# Mutating a minibinder against a Gardnerella helix-turn-helix protein

The target is a helix-turn-helix domain-containing protein from Gardnerella.

Target sequence, possibly one domain of the protein: MVTITAETVANNVKYALEESGLTLSETAEKTGIPRTTLTRRLKSANTSPFDVSELLRLSKVTKYSIEDFFKHKQAAIAGKEKSQP

Starting minibinder: SRRAARAVRRFARRHFRQLIRVLRRRGLRRQVRYVERALARFEAGSPRRSARRLHRRLERRIKTATGADKEALRLLLTVVLMIQAFILRLAAQ

Folding the sequences together gives this model.
Amino acid sequence: MVTITAETVANNVKYALEESGLTLSETAEKTGIPRTTLTRRLKSANTSPFDVSELLRLSKVTKYSIEDFFKHKQAAIAGKEKSQP
Amino acid sequence: SRRAARAVRRFARRHFRQLIRVLRRRGLRRQVRYVERALARFEAGSPRRSARRLHRRLERRIKTATGADKEALRLLLTVVLMIQAFILRLAAQ
């Protein structure tokens, strides 16, 4: 059983938006999440965590599933490309 | 503590209800009933234990679920993960 913090979720969302080429303004427009709310979720996740409706909307505008937002950091993935072609 | 448990239950109820609204809007009545029963069971027990038990059950059920059932179970697992993160946050204070 793996425990994930709200900060980790916010960091995964941030990476998903970056990988999808979305700015915060574009994200707010496409998801209906106000930009100020989105900024607060990303900056202060422990006191202002994303809710399930927001995570669902964010998954729909990225290539990531909602479950991907709850995975551990991907540091091992960045290094794993060398070990198994 | 008793205050922490009350805070966790309030947090959980808010997010379960939000999920129920999402599923109702999609016309997924069977899935709404499942989530409503899951909330009732959650509120009947201790938050930590209830969240852990539901987490394990959802992991098993998602493996064989399809379609709208799988989507609803994945969303409920998301709510459970949010609750567990909240519990961890309160324990760190």
């Amino acid at each position: 059983m793996v425990t994930i913090t709200a900060e980790t979720v916010a960091n995964n969302v941030k990476y998903a938006l970056e990988e999808s080429g979305l700015t915060l303004s574009e994200t707010a427009e496409k998801t209906g999440i106000p930009r100020t709310t989105l900024t607060r979720r990303l900056k202060s996740a422990n006191t202002s965590p994303f809710d399930v409706s927001e995570l669902l909307r964010l998954s729909k505008v990225t290539k990531y599933s909602i479950e991907d937002f709850f995975k551990h950091k991907q540091a091992a993935i960045a290094g794993k490309e060398k070990s198994q072609p | 503590s008793r205050r922490a448990a009350r805070a966790v239950r309030r947090f959980a109820r808010r997010h379960f209800r939000q999920l129920i609204r999402v599923l109702r809007r999609r016309g997924l009545r069977r899935q709404v009933r499942y989530v409503e029963r899951a909330l009732a069971r959650f509120e009947a027990g201790s938050p930590r234990r209830s969240a852990r038990r539901l987490h394990r059950r959802l992991e098993r059920r998602i493996k064989t679920a399809t379609g709208a059932d799988k989507e609803a179970l994945r969303l409920l697992l998301t709510v459970v993960l949010m609750i567990q993160a909240f519990i961890l946050r309160l324990a760190a204070q």

Every structure and outcome here is computed, and none comes from a binding experiment.

## Round 1: A85V

Ala85, in helix 4 of the binder, rests against Thr5 in a target loop. With A85V, predicted binding is weaker than for the starting design, which remains the reference, meaning the best design so far. The variant cannot be placed reliably on the target, perhaps because branched valine needs more room than alanine's methyl group.

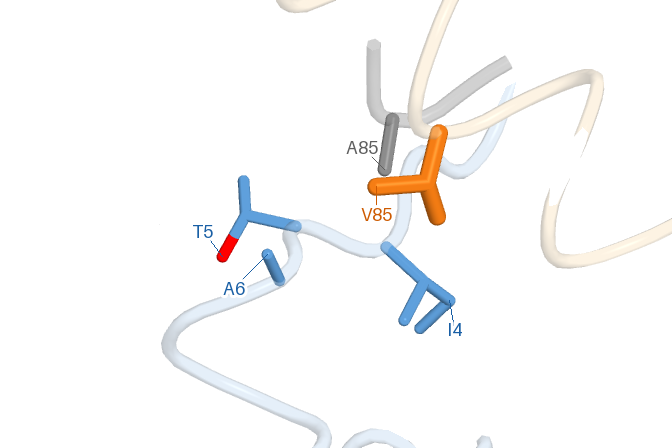
A85V beside target Ile4, Thr5 and Ala6, with the old side chain gray, the new one orange and target residues blue. Throughout, dashed lines are the polar contacts of just the one model drawn; the text follows the consensus of the predictions, so the two can differ.

## Round 2: R89M

Arg89, further along binder helix 4, lies against the target's loop residue Asn46. R89M leaves the score essentially unchanged and is not kept. Methionine still meets Asn46, and binder Gln84 gains contact with target Thr3. Arginine's positive charge appears dispensable here.

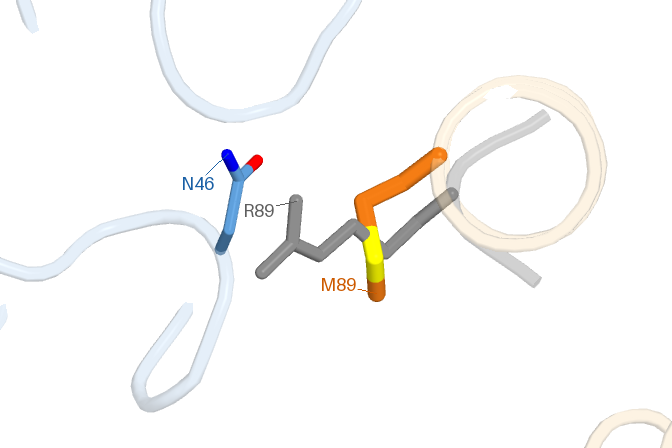
R89M near target Asn46.

## Round 3: V22A

Val22, in binder helix 1, only grazes target Leu56. V22A is expected to reduce affinity and is dropped. The binding arrangement becomes uncertain. So light a contact hardly explains this, though valine may also support the binder's own fold.

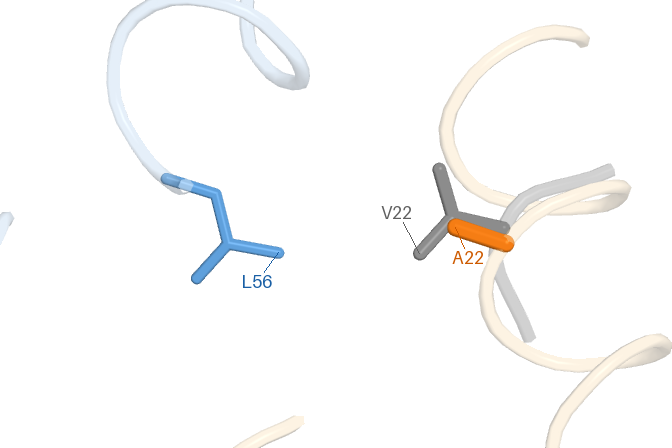
V22A near target Leu56.

## Round 4: L75R, T78E and R89M

All three mutations lie in binder helix 4. Leu75 touches target Val52, Thr78 touches Val52, Ile66 and Phe70, and Arg89 touches Asn46.

The variant is inferior by the score and is discarded. No dependable complex emerges. Since R89M alone is neutral, suspicion falls on the two charges placed against a hydrophobic patch, although their effects cannot be separated.

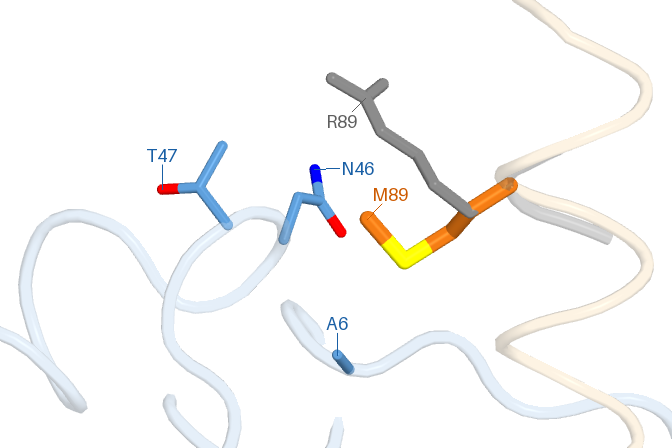
R89M with target Ala6, Asn46 and Thr47, the variant overlaid on the reference pose.

## Round 5: R89Y

R89Y puts an aromatic ring where binder Arg89 meets target Asn46. Predicted binding is stronger, and this design becomes the reference. Tyr89 keeps the Asn46 contact, while binder Gln18 loses touch with target Ser53. A broad, rigid ring may lie against the loop better than flexible arginine or methionine.

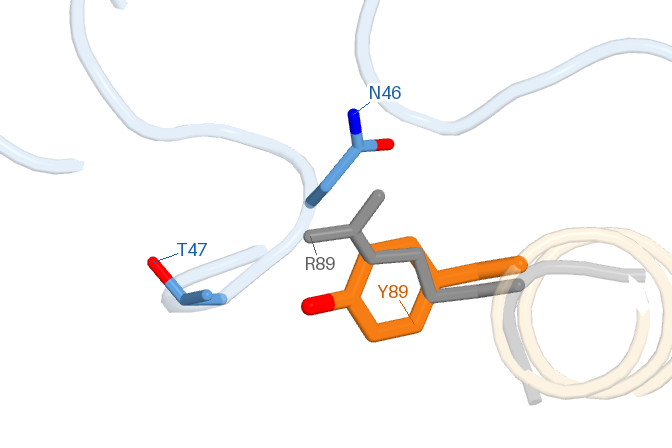
R89Y beside target Asn46 and Thr47.

## Round 6: Q84E

Gln84, in binder helix 4, brushes target Thr3. With Q84E the modelled interface improves, so the mutation joins R89Y in the reference. Glu84 lightly touches both Met1 and Thr3, and binder Arg52 now reaches target Met1. An acid may help organize this arginine-rich binder near the target's N-terminus, but no new salt bridge with the target appears.

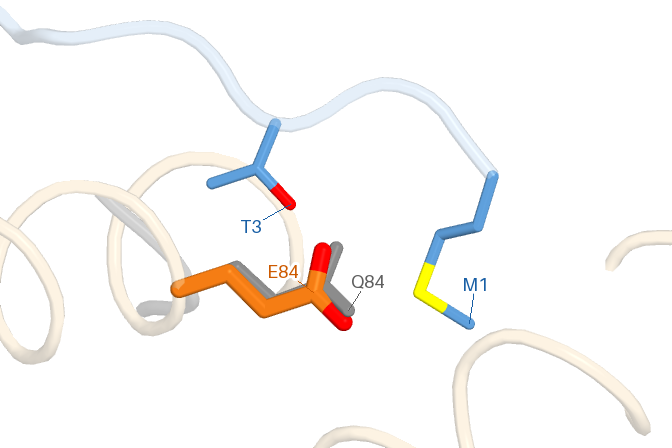
Q84E near target Met1 and Thr3.

## Round 7: L19W

Leu19, in binder helix 1, sits against Val52 in a target helix. L19W is far inferior by the score and is set aside. The model finds no trustworthy placement for the variant. Leucine probably fits a space that tryptophan's double ring overfills.

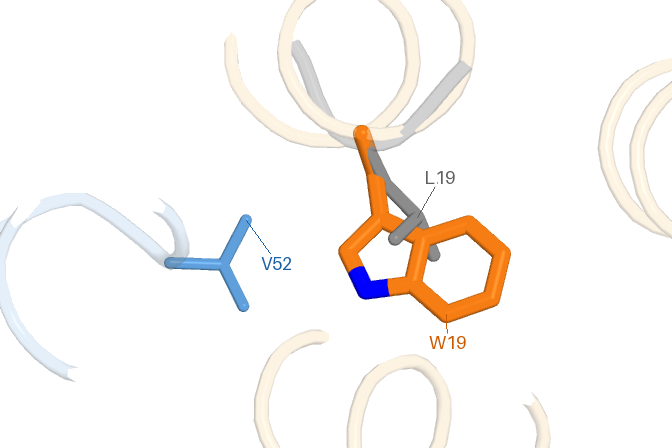
L19W and target Val52, the variant overlaid on the reference pose.

## Round 8: L19V, R26K and A85V

In the binder, Leu19 contacts target Val52, Arg26 in helix 1 lies near the like-charged Lys60, and Ala85 contacts Thr5. Together, the mutations make predicted binding much weaker, and none is kept.

The position of the binder becomes unclear. A85V is already unfavorable alone, valine at 19 may underfill leucine's space, and lysine at 26 preserves the possible repulsion. Each mutation's share is unknown.

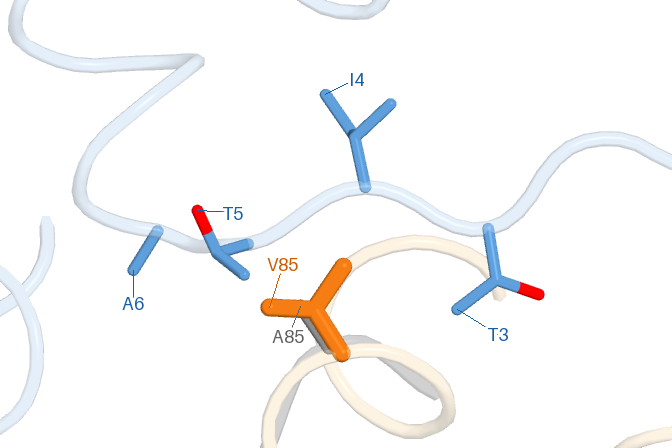
A85V with target Thr3, Ile4, Thr5 and Ala6, the variant overlaid on the reference pose.

## Round 9: V22F

In the reference, binder Val22 makes glancing contact with target Ser53 and Leu56. V22F is expected to reduce affinity sharply and is not adopted. Phenylalanine does press more fully on Leu56, so added contact is no guarantee of a gain. With alanine also unfavorable, the site seems to suit a medium-sized side chain.

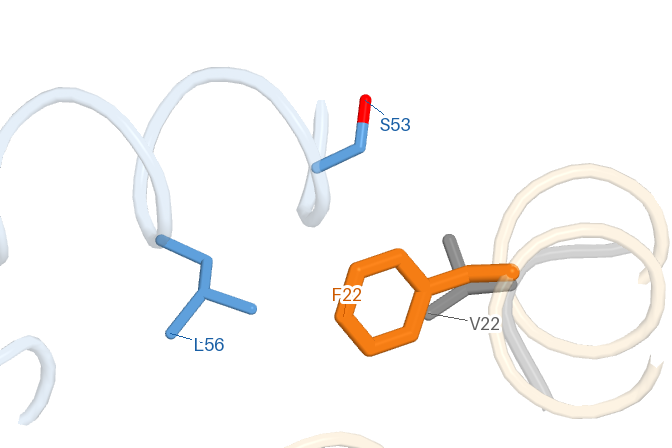
V22F beside target Ser53 and Leu56.

## Round 10: Y89A

Y89A trims the binder ring that lies against target Asn46 to a methyl group. The modelled interface deteriorates greatly, so tyrosine stays. Ala89 scarcely reaches Asn46, and a new contact between binder Met82 and target Val52 does not compensate. Position 89 apparently needs enough bulk to cover the loop.

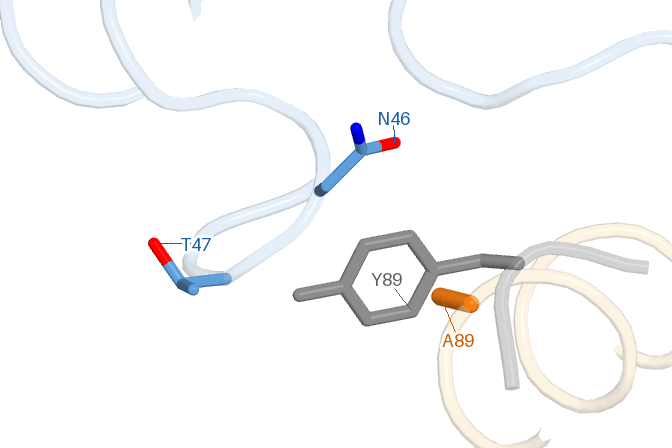
Y89A near target Asn46 and Thr47.

## Round 11: A85T

A85T introduces a hydroxyl-bearing side chain where binder Ala85 meets target Thr5. By the score, the variant is far inferior, and alanine is retained.

Thr85 touches both Ile4 and Thr5. Binder Gln18 and Met82 gain contact with target Val52, while Arg52 of the binder loses Met1. Threonine and valine both branch close to the backbone, which may crowd the target loop and suits a helix less well than alanine.

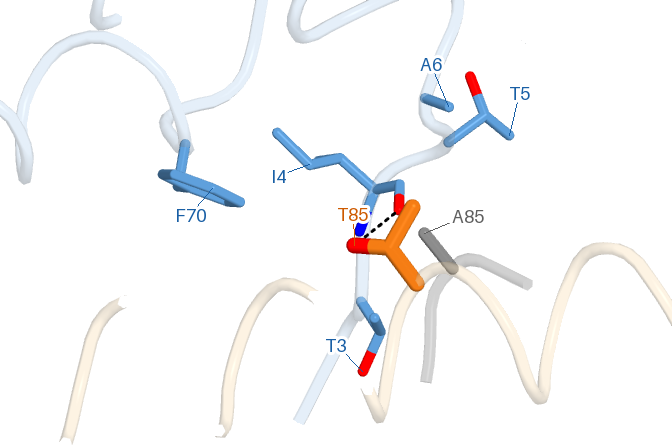
A85T among target Thr3, Ile4, Thr5, Ala6 and Phe70.

## Round 12: F86I

Phe86, in binder helix 4, just skims target Asn46. Predicted binding is much weaker with F86I, leaving the reference unchanged. Isoleucine lightly touches Asn46 and Pro49, which does not explain the drop. The ring may matter for packing within the binder.

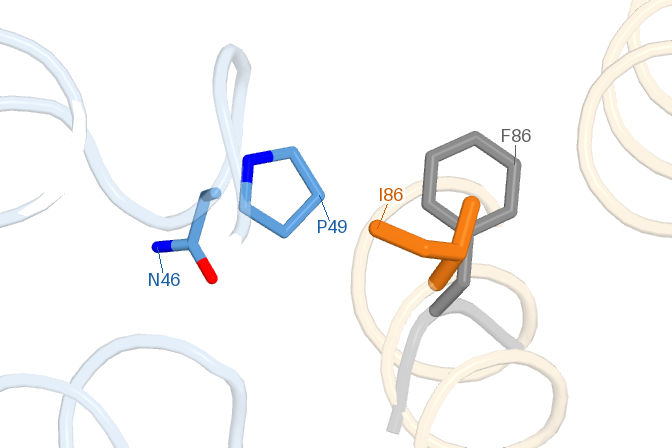
F86I near target Asn46 and Pro49.

## Round 13: Q18E

Gln18, in binder helix 1, rests on target Asp51. Q18E is expected to enhance affinity and enters the reference alongside Q84E and R89Y. Glu18 contacts Asp51, Val52 and Ser53. It also brings a negative charge close to Asp51, normally a drawback, but the wider contact may outweigh that repulsion.

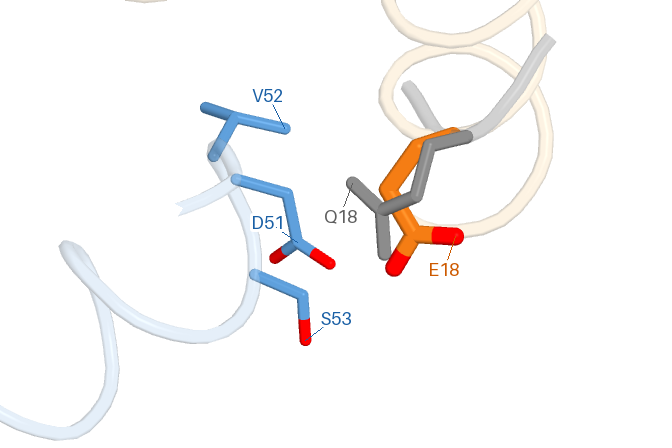
Q18E beside target Asp51, Val52 and Ser53.

## Round 14: F11V

Phe11, in binder helix 1, lies against Pro49 in a target loop. F11V leaves predicted binding about level and is not carried forward.

Val11 has no lasting target contact. Binder Met82 gains target Val52 and Leu55, while binder His15 loses Asp51 and Leu75 loses Val52. These shifts may cancel out, and the Pro49 contact seems nonessential.

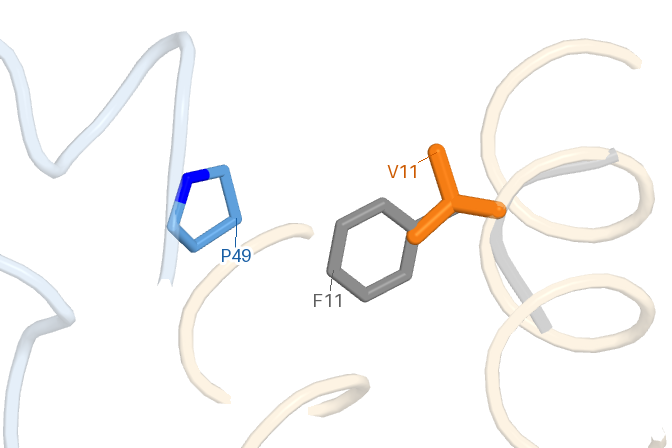
F11V near target Pro49.

## Round 15: R26A, L81M and Y89G

Binder Arg26 is near target Lys60, Leu81 in helix 4 contacts Phe70, and Tyr89 now covers Asn46 and Thr47. With these three mutations the modelled interface deteriorates severely, and the reference stands.

Met81 keeps the Phe70 contact, but Ala26 and Gly89 have no consistent target partners. Binder Thr78, Val79 and Met82 all gain contact with Val52. Given the Y89A result, losing tyrosine is the likeliest cause, though this round does not isolate it.

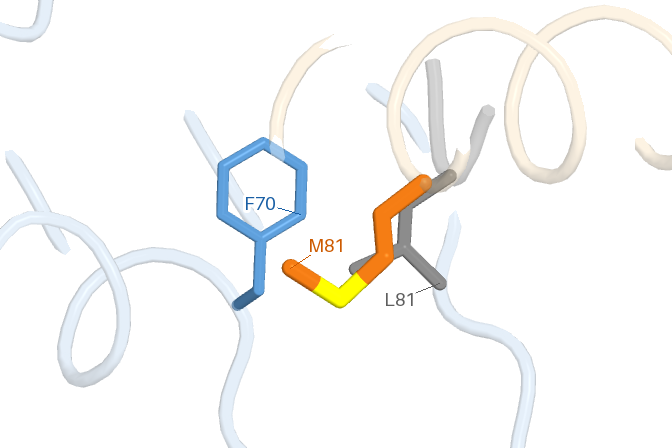
L81M beside target Phe70.

## Round 16: E18Q, T78V and L88G

Binder Glu18 contacts target Asp51, Val52 and Ser53. In helix 4, Thr78 contacts Ile66 and Phe70, and Leu88 contacts Thr3. The variant is superior by the score and becomes the reference.

The restored Gln18 touches only Asp51, without the like-charge pairing, and Gly88 makes no stable target contact. Val78 reaches Val52 as well as Ile66 and Phe70. Replacing threonine's hydroxyl with a methyl plausibly suits this hydrophobic patch, but no single mutation can take the credit.

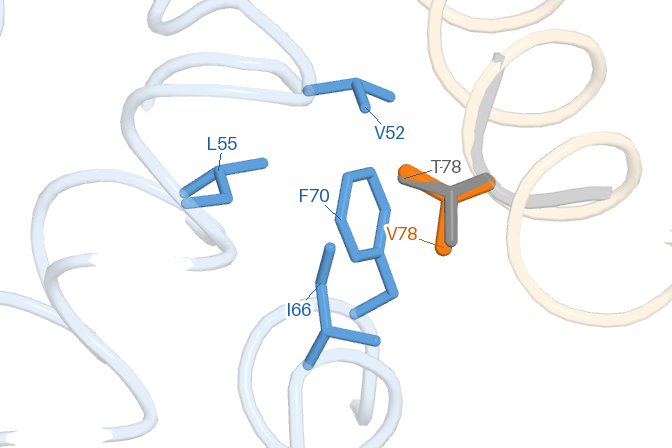
T78V among target Val52, Leu55, Ile66 and Phe70.

## What the target wants from a binder

The best design comes from round 16 and carries T78V, Q84E, L88G and R89Y. It is far superior to the start by the score, and its interface is predicted with confidence.

Final sequence: SRRAARAVRRFARRHFRQLIRVLRRRGLRRQVRYVERALARFEAGSPRRSARRLHRRLERRIKTATGADKEALRLLLVVVLMIEAFIGYLAAQ

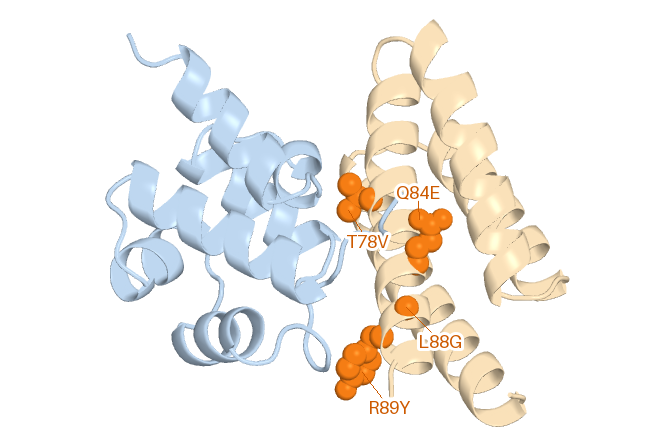
The final complex, with the target pale blue, the binder pale orange and side chains that differ from the start as orange spheres.

The predictions favor a largely nonpolar face on binder helix 4. Leu75 meets target Leu56 and Ile66, Val78 meets Val52, Ile66 and Phe70, Leu81 meets Phe70, and Met82 meets Asp51 and Phe70. Alongside them, binder Arg74 forms a salt bridge with target Glu67, though it is never mutated here.

Toward the target's loops, the predictions favor small alanine at binder position 85 against Thr5, a large tyrosine at 89 against Asn46, and glutamate over glutamine at 84. In helix 1, binder His15 and Gln18 meet target Asp51, and glutamate also serves at 18. The ring of Phe11 looks optional, and the like-charge pairing of Arg26 with target Lys60 remains unresolved.

The modelled results argue against branched residues at 85, tiny ones at 89, tryptophan at 19 and charges at 75 and 78 together. They also favor keeping Val22 and Phe86, which seem to matter despite hardly touching the target.